The target is a DUF2513 domain-containing protein from Pseudomonadota.

Target sequence: MKLDKDLVREILLAVEASNEDPLGWTVLNLEGRDAKEVSYHVMLLHEAGLIVGQDLSTCDGLEWLPKRLTYKGHEFLDTVRDGEVWRRTKAGAEKAGVAGLGVLLELGKAYGKEVLKEKLGIELP

Starting binder: SEERQRRIREHAPAMRWNIRRFREDGGDPSAPVDRRLLRIMRRILREYPREMPDLRREVEELLQ

A model of the two together, with the target as the first chain:
């Protein structure tokens, strides 16, 4: 199953919008998205350290539910929340032929700094 | 299987929290996303029916 970059951002936004109870599981209701695809991406985001997810898989199949964003997850989401940053991040990943989540995160940081510099007219570290 | 039994027992606090939400804190067991959560819990509890029979009964009642 391929990484869907827009679904990554959709999941992070949905987890941010959910309640902050760390003992509660949240079933995400993302219109037009297959539940198994969402579950797979929750697993990947947990492995990447962007969310705290819970493996609820049984003998009948894969089932992952999110619990909350991690600190790293909040930072990444804040960076790509801006539509221009997100557009550049996706375009850069596709141009480079990169499908991995790790490089997507690095591109998000780079374009986030670029756009912020353009808006503020200052250099960031 | 012993690893799976341990995993099931580790889920009990989260399941109890969610059941309390449905019974006490304004959760809606008939809403589509909440019914899916209850079905997920039921599937887990049915895999090891002897571990937490009271919890399984509660989830099945909410799905009625």
């Amino acid at each position: 199953m391929k990484l869907d970059k827009d679904l990554v951002r959709e999941i992070l936004l949905a987890v941010e919008a959910s309640n902050e109870d760390p003992l509660g599981w949240t079933v995400l209701n993302l219109e037009g998205r297959d539940a198994k695809e969402v579950s797979y991406h929750v697993m990947l985001l947990h492995e990447a350290g962007l969310i705290v997810g819970q493996d609820l898989s049984t003998c009948d199949g894969l089932e992952w539910l999110p619990k909350r964003l991690t600190y790293k997850g909040h930072e990444f989401l804040d960076t790509v929340r801006d539509g221009e940053v997100w557009r550049r991040t996706k375009a850069g990943a596709e141009k480079a032929g990169v499908a991995g989540l790790g490089v997507l995160l690095e591109l998000g940081k780079a374009y986030g700094k670029e756009v912020l510099k353009e808006k503020l007219g200052i250099e960031l570290p | 299987s012993e690893e799976r039994q341990r995993r099931i027992r580790e889920h009990a606090p989260a399941m109890r929290w969610n059941i309390r939400r449905f019974r006490e804190d304004g959760g809606d067991p008939s809403a589509p996303v909440d019914r899916r959560l209850l079905r997920i819990m039921r599937r887990i509890l049915r895999e090891y029916p002897r571990e937490m029979p009271d919890l399984r009964r509660e989830v099945e009642e909410l799905l009625q």

All structures and outcomes here are computed predictions, untested by experiment.

The first candidate makes the substitution R21->Y in helix 1 of the binder. Predicted binding suffers relative to the template, meaning the best design so far, here the starting one. R21 has no stable contact with the target, and the candidate cannot be placed reliably, so the contacts do not explain the loss.

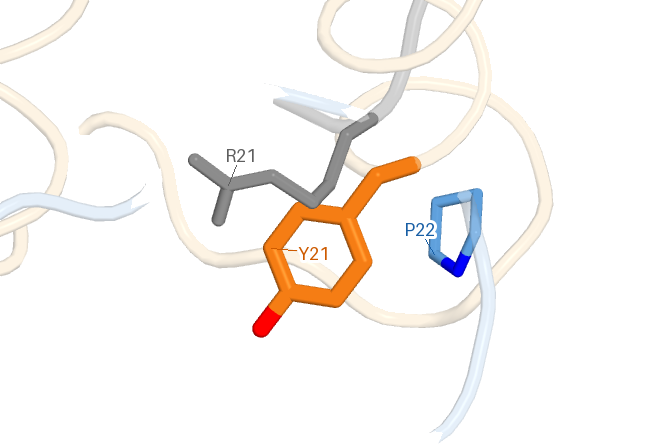
R21->Y near target P22, with the old side chain in gray, the new in orange and the target in blue. The close-ups each come from a single predicted structure, whose polar contacts are dashed; some don't hold up in repeat predictions, and the text doesn't count them.

Next comes M15->K with R43->K, whose predicted binding is far weaker than the template's. M15 lies against target W25, while R43, in helix 2, hydrogen-bonds to target T58 and forms a salt bridge with target E63. No dependable pose emerges. Putting a charge in a nonpolar contact could be costly, as could losing arginine's branched hydrogen-bonding group.

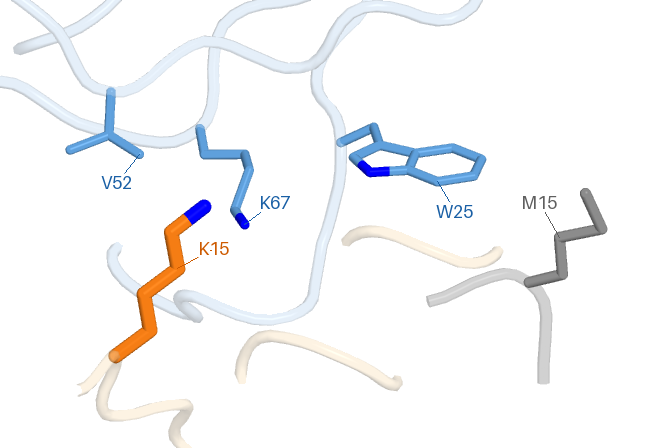
M15->K, overlaid on the template's pose, with target W25, V52 and K67.

A14->V with R43->V leaves a weaker predicted binder, with an uncertain position on the target. A14 sits against target W25, where a branched valine may fit poorly, and valine at 43 cannot reproduce arginine's polar bonds. Either substitution could be responsible.

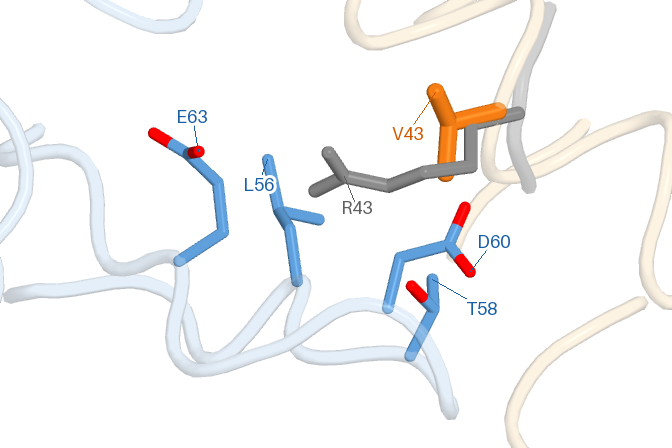
R43->V with target L56, T58, D60 and E63.

With W17->R, modelled binding suffers. The helix 1 tryptophan hydrogen-bonds to target D21 and rests on L23 and G24 of the same loop. Arginine might seem a natural partner for aspartate, but the candidate finds no convincing pose, suggesting that opposite charge alone is not enough here.

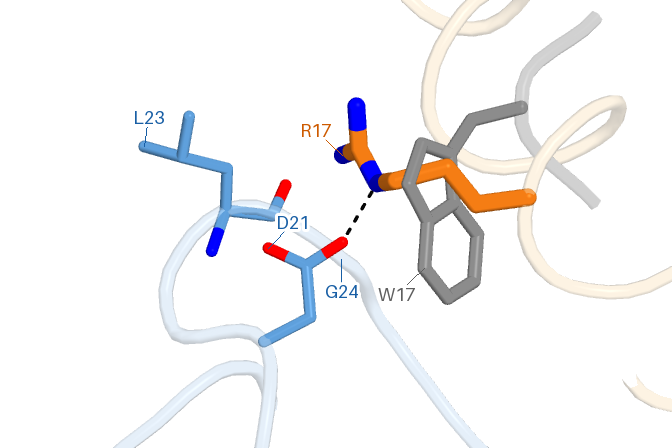
W17->R with target D21, L23 and G24.

For the candidate combining H11->R, W17->S and I40->W, computed binding is weaker than the template's. H11 touches target W25, Q54 and L56, W17 meets the target's D21 loop, and I40 sits among target L56, E63 and L65. Tryptophan may crowd that last site, but without a trustworthy pose or separate tests, the cause stays open.

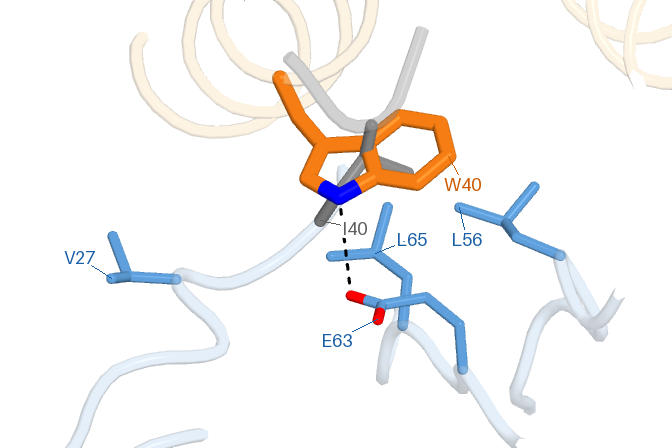
I40->W with target V27, L56, E63 and L65.

N18->L makes the design a weaker binder in the prediction. N18, in helix 1, only grazes target L23, G24 and W25, and the candidate's placement is unresolved. Perhaps a polar amide suits the edge of this loop better than leucine, whose side chain cannot hydrogen-bond.

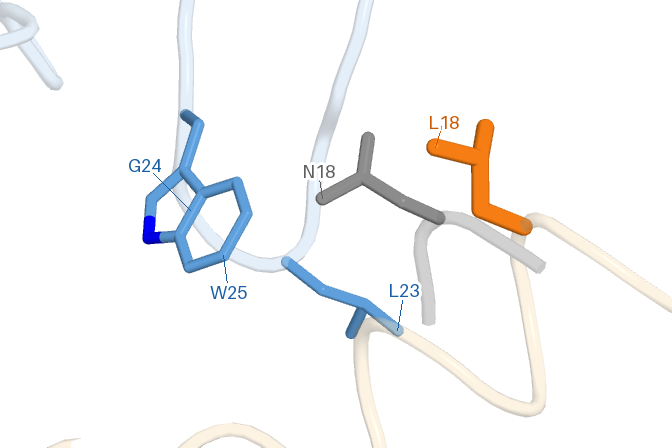
N18->L with target L23, G24 and W25.

With H11->Y and I44->V, predicted binding improves greatly. Y11 keeps contact with target Q54 and L56 and adds a hydrogen bond to the backbone of target D55, while V44, in helix 2, still touches target L56. Binder E10 gains a hydrogen bond to target Q54, and binder R43 loses its bond to target T58. Tyrosine's longer reach is a plausible explanation, though neither substitution is tested alone. Both enter the template.

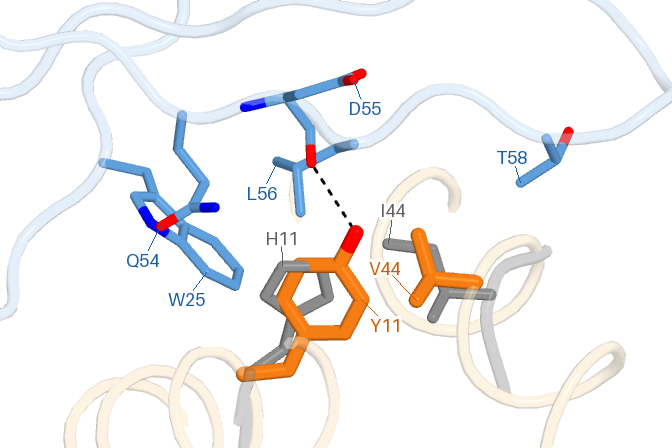
H11->Y and I44->V with target W25, Q54, D55 and L56.

The next candidate carries A14->P, W17->S and D28->S, and its modelled binding is stronger than the template's. Proline keeps alanine's contact with target W25. S17 still hydrogen-bonds to target D21 but no longer covers target G24, and binder loop position 28 has no lasting contact either way. Binder N18 now settles against target G24 and bonds to the backbone of target W25, while binder R21 reaches target E20. Removing the bulky tryptophan may let helix 1 sit closer to this loop, although the credit cannot be divided. All three are carried forward.

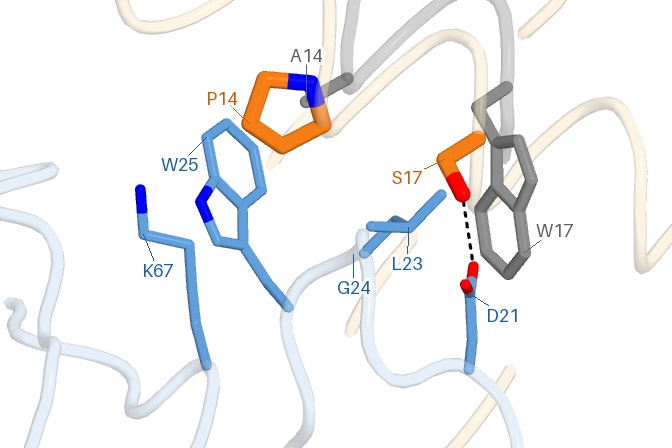
W17->S and A14->P with target D21, L23, G24 and W25.

E47->V leaves an about equally good predicted binder, and the template stands. This helix 2 position loosens its contact with target T58, and binder R21 loses a salt bridge to target E20. Neither contact appears decisive here.

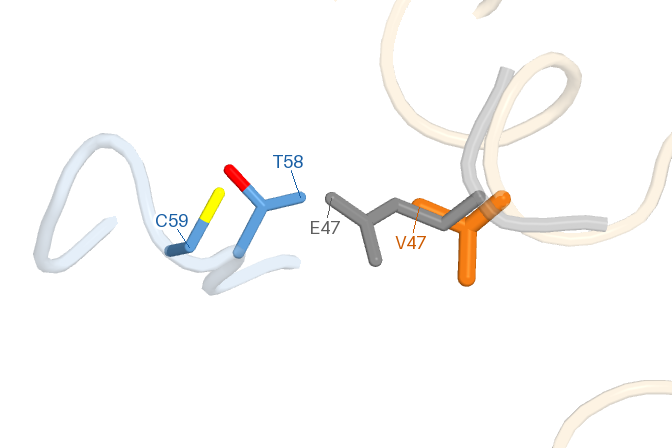
E47->V with target T58 and C59.

As for R7->K, computed binding is essentially unaffected. In the current template this helix 1 arginine only brushes target D55, and lysine does the same with the same charge. The bridge from binder R21 to target E20 again disappears without evident cost. R7 stays.

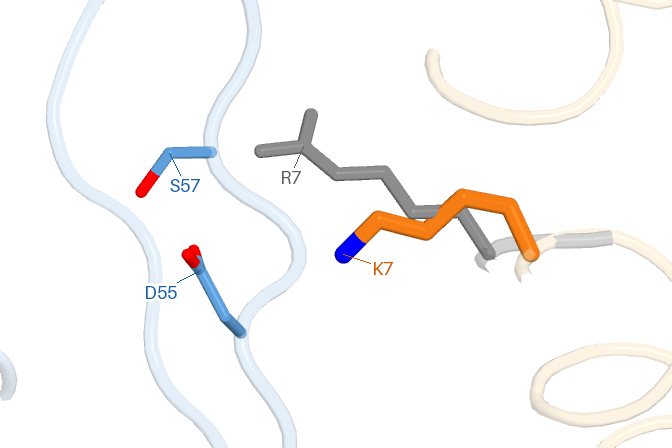
R7->K with target D55 and S57.

The E47->R candidate is predicted to bind more strongly than the template, and replaces it. Arginine lies against target T58, as glutamate did, but contacts shift elsewhere. Binder P14 gains target G24, binder V44 gains target W25, and binder R36 hydrogen-bonds to the backbone of target L28. Meanwhile binder V33, I40 and R43 lose packing against target V27, E63 and D60, respectively. Since removing the negative charge with valine made little difference, the benefit may come from a long, positive side chain near the target's acidic D60 and E63.

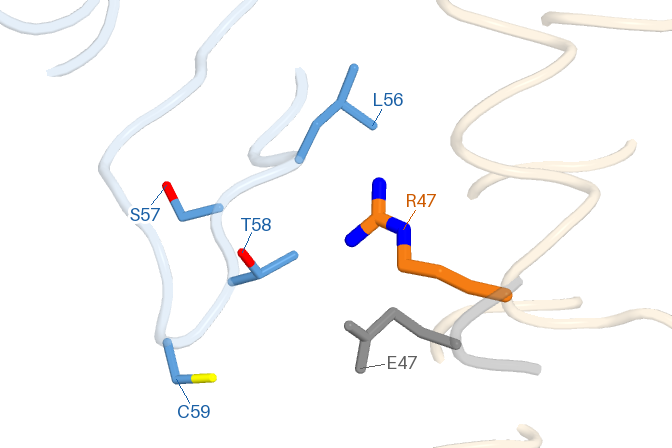
E47->R with target L56, S57, T58 and C59.

Together, E10->L, Y11->A and R47->M leave a far weaker predicted binder. Position 10 remains marginal beside target Q54, and methionine keeps the contact with target T58 but lacks a charge. Alanine at 11 retains only target W25, giving up target Q54, L56 and the D55 backbone bond. Losing the tyrosine is a likely cause, though losing the arginine may contribute.

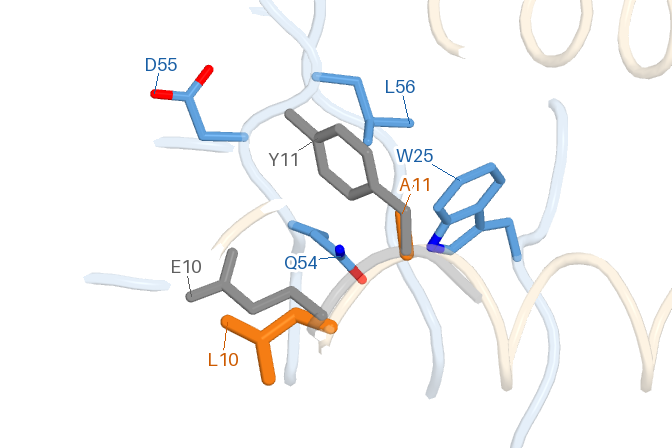
Y11->A and E10->L with target W25, Q54, D55 and L56.

With I40->V, expected binding hardly changes. Isoleucine rests on target L65, whereas the shorter valine only skims target V27, L56 and L65. Binder R47 gains a hydrogen bond to the backbone of target L56 and a salt bridge with target E63, which may offset the looser packing. The template keeps I40.

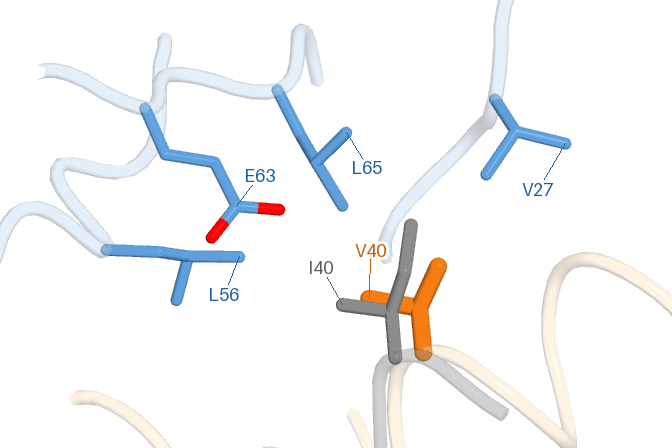
I40->V with target V27, L56, E63 and L65.

For P14->L paired with R43->N, modelled binding is far weaker than the template's. Leucine touches target L23 and W25 in place of G24 and W25. Nearby, binder Y11 loses target W25, binder S17 loses its bond to target D21, and binder N18 loses target G24, as though the larger side chain displaces helix 1. Asparagine also gives up the salt bridge to target E63, although binder R36 picks one up. The two effects cannot be separated.

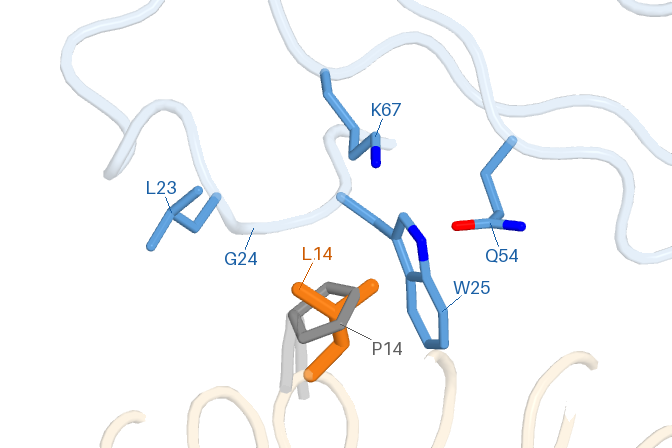
P14->L with target L23, G24 and W25.

S17->N with V44->A yields a much weaker binder in the prediction. Asparagine preserves the hydrogen bond to target D21 but loses target L23, and alanine no longer reaches target W25. Binder P14 and N18 both come away from target G24, and N18 loses its bond to the target W25 backbone. Poorer seating on this loop, from either substitution, may explain the drop.

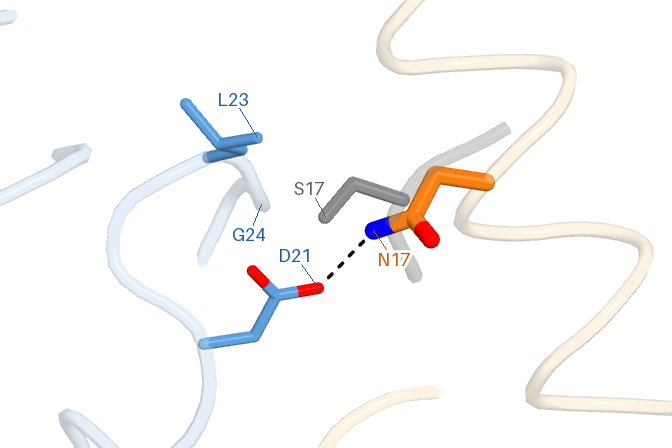
S17->N with target D21, L23 and G24.

In the case of S17->A, predicted binding is about the same. Alanine lies against target D21 and L23 without serine's hydrogen bond, while binder N18 gains one to target E20. The serine hydroxyl therefore seems dispensable, or at least replaceable. S17 remains in the template.

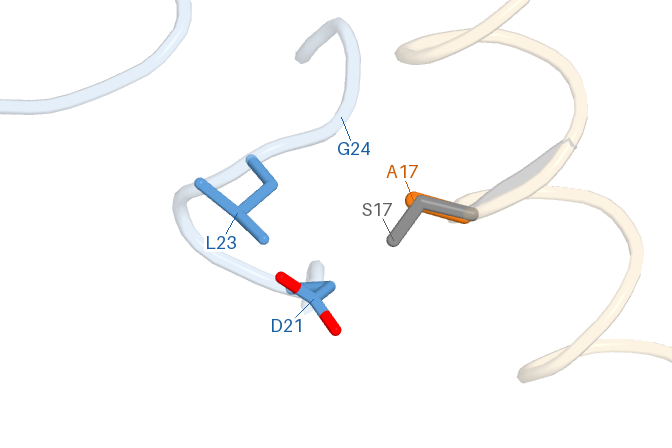
S17->A with target D21, L23 and G24.

The candidate with E10->M and R47->S has far weaker computed binding than the template. Position 10 still only grazes target Q54, but serine at 47 holds no stable contact. The contacts that arrived with R47 also vanish: binder P14, R36 and V44 lose their links to target G24, L28 and W25, respectively. That reversal points toward the arginine, though an effect of M10 cannot be excluded.

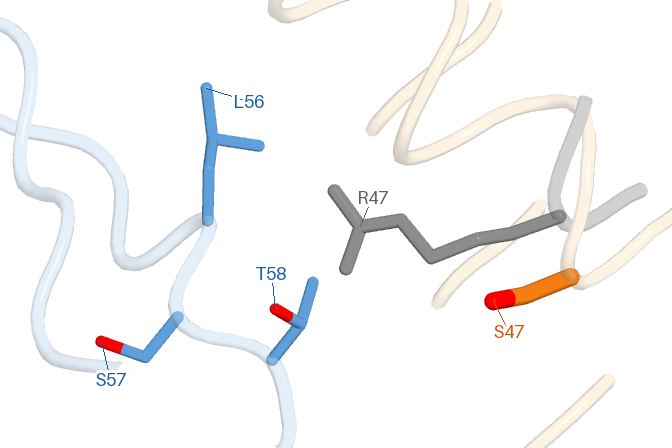
R47->S with target L56, S57 and T58.

The best design overall carries H11->Y, A14->P, W17->S, D28->S, I44->V and E47->R. It is predicted to bind far better than the starting binder, and its interface is modelled with confidence.

Final binder: SEERQRRIREYAPPMRSNIRRFREDGGSPSAPVDRRLLRIMRRVLRRYPREMPDLRREVEELLQ

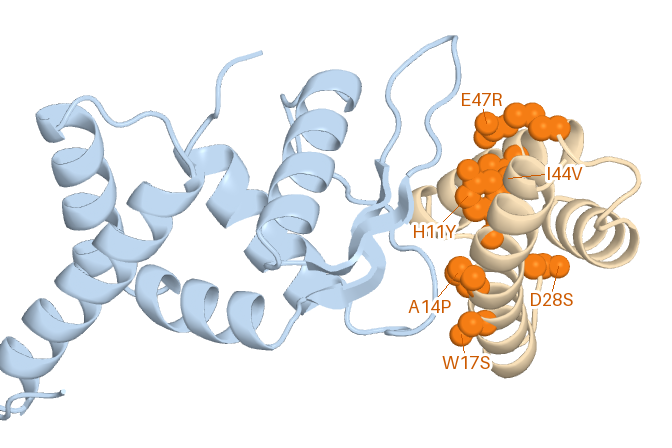
The final complex, with the target in pale blue, the binder in pale orange and side chains that differ from the start as orange spheres.

The predictions favor a binder whose two helices surround target W25 with aromatic and nonpolar side chains, here Y11, P14, M15, L37, M41 and V44. On helix 1, they favor a tyrosine at 11 that also reaches target Q54, L56 and the D55 backbone, a compact residue at 14, serine or alanine at 17 beside target D21, and an asparagine at 18 that bonds to the target's loop backbone. On helix 2, they favor isoleucine or valine at 40 near target L65, and arginine at 43 and 47 beside the target stretch from T58 to E63. Binder V33 and R36 add contacts with target V27 to N29, though they, like binder L37 and M41, are never varied.

Single substitutions argue against leucine at binder position 18, arginine at 17 and tyrosine at 21, at least in the starting design. With less certainty, because the evidence comes from combined substitutions, the predictions also advise against shrinking 11 or 44 to alanine, putting valine or leucine at 14, placing a charge at 15 or a bulky ring at 40, and giving up the arginine at 43 or 47.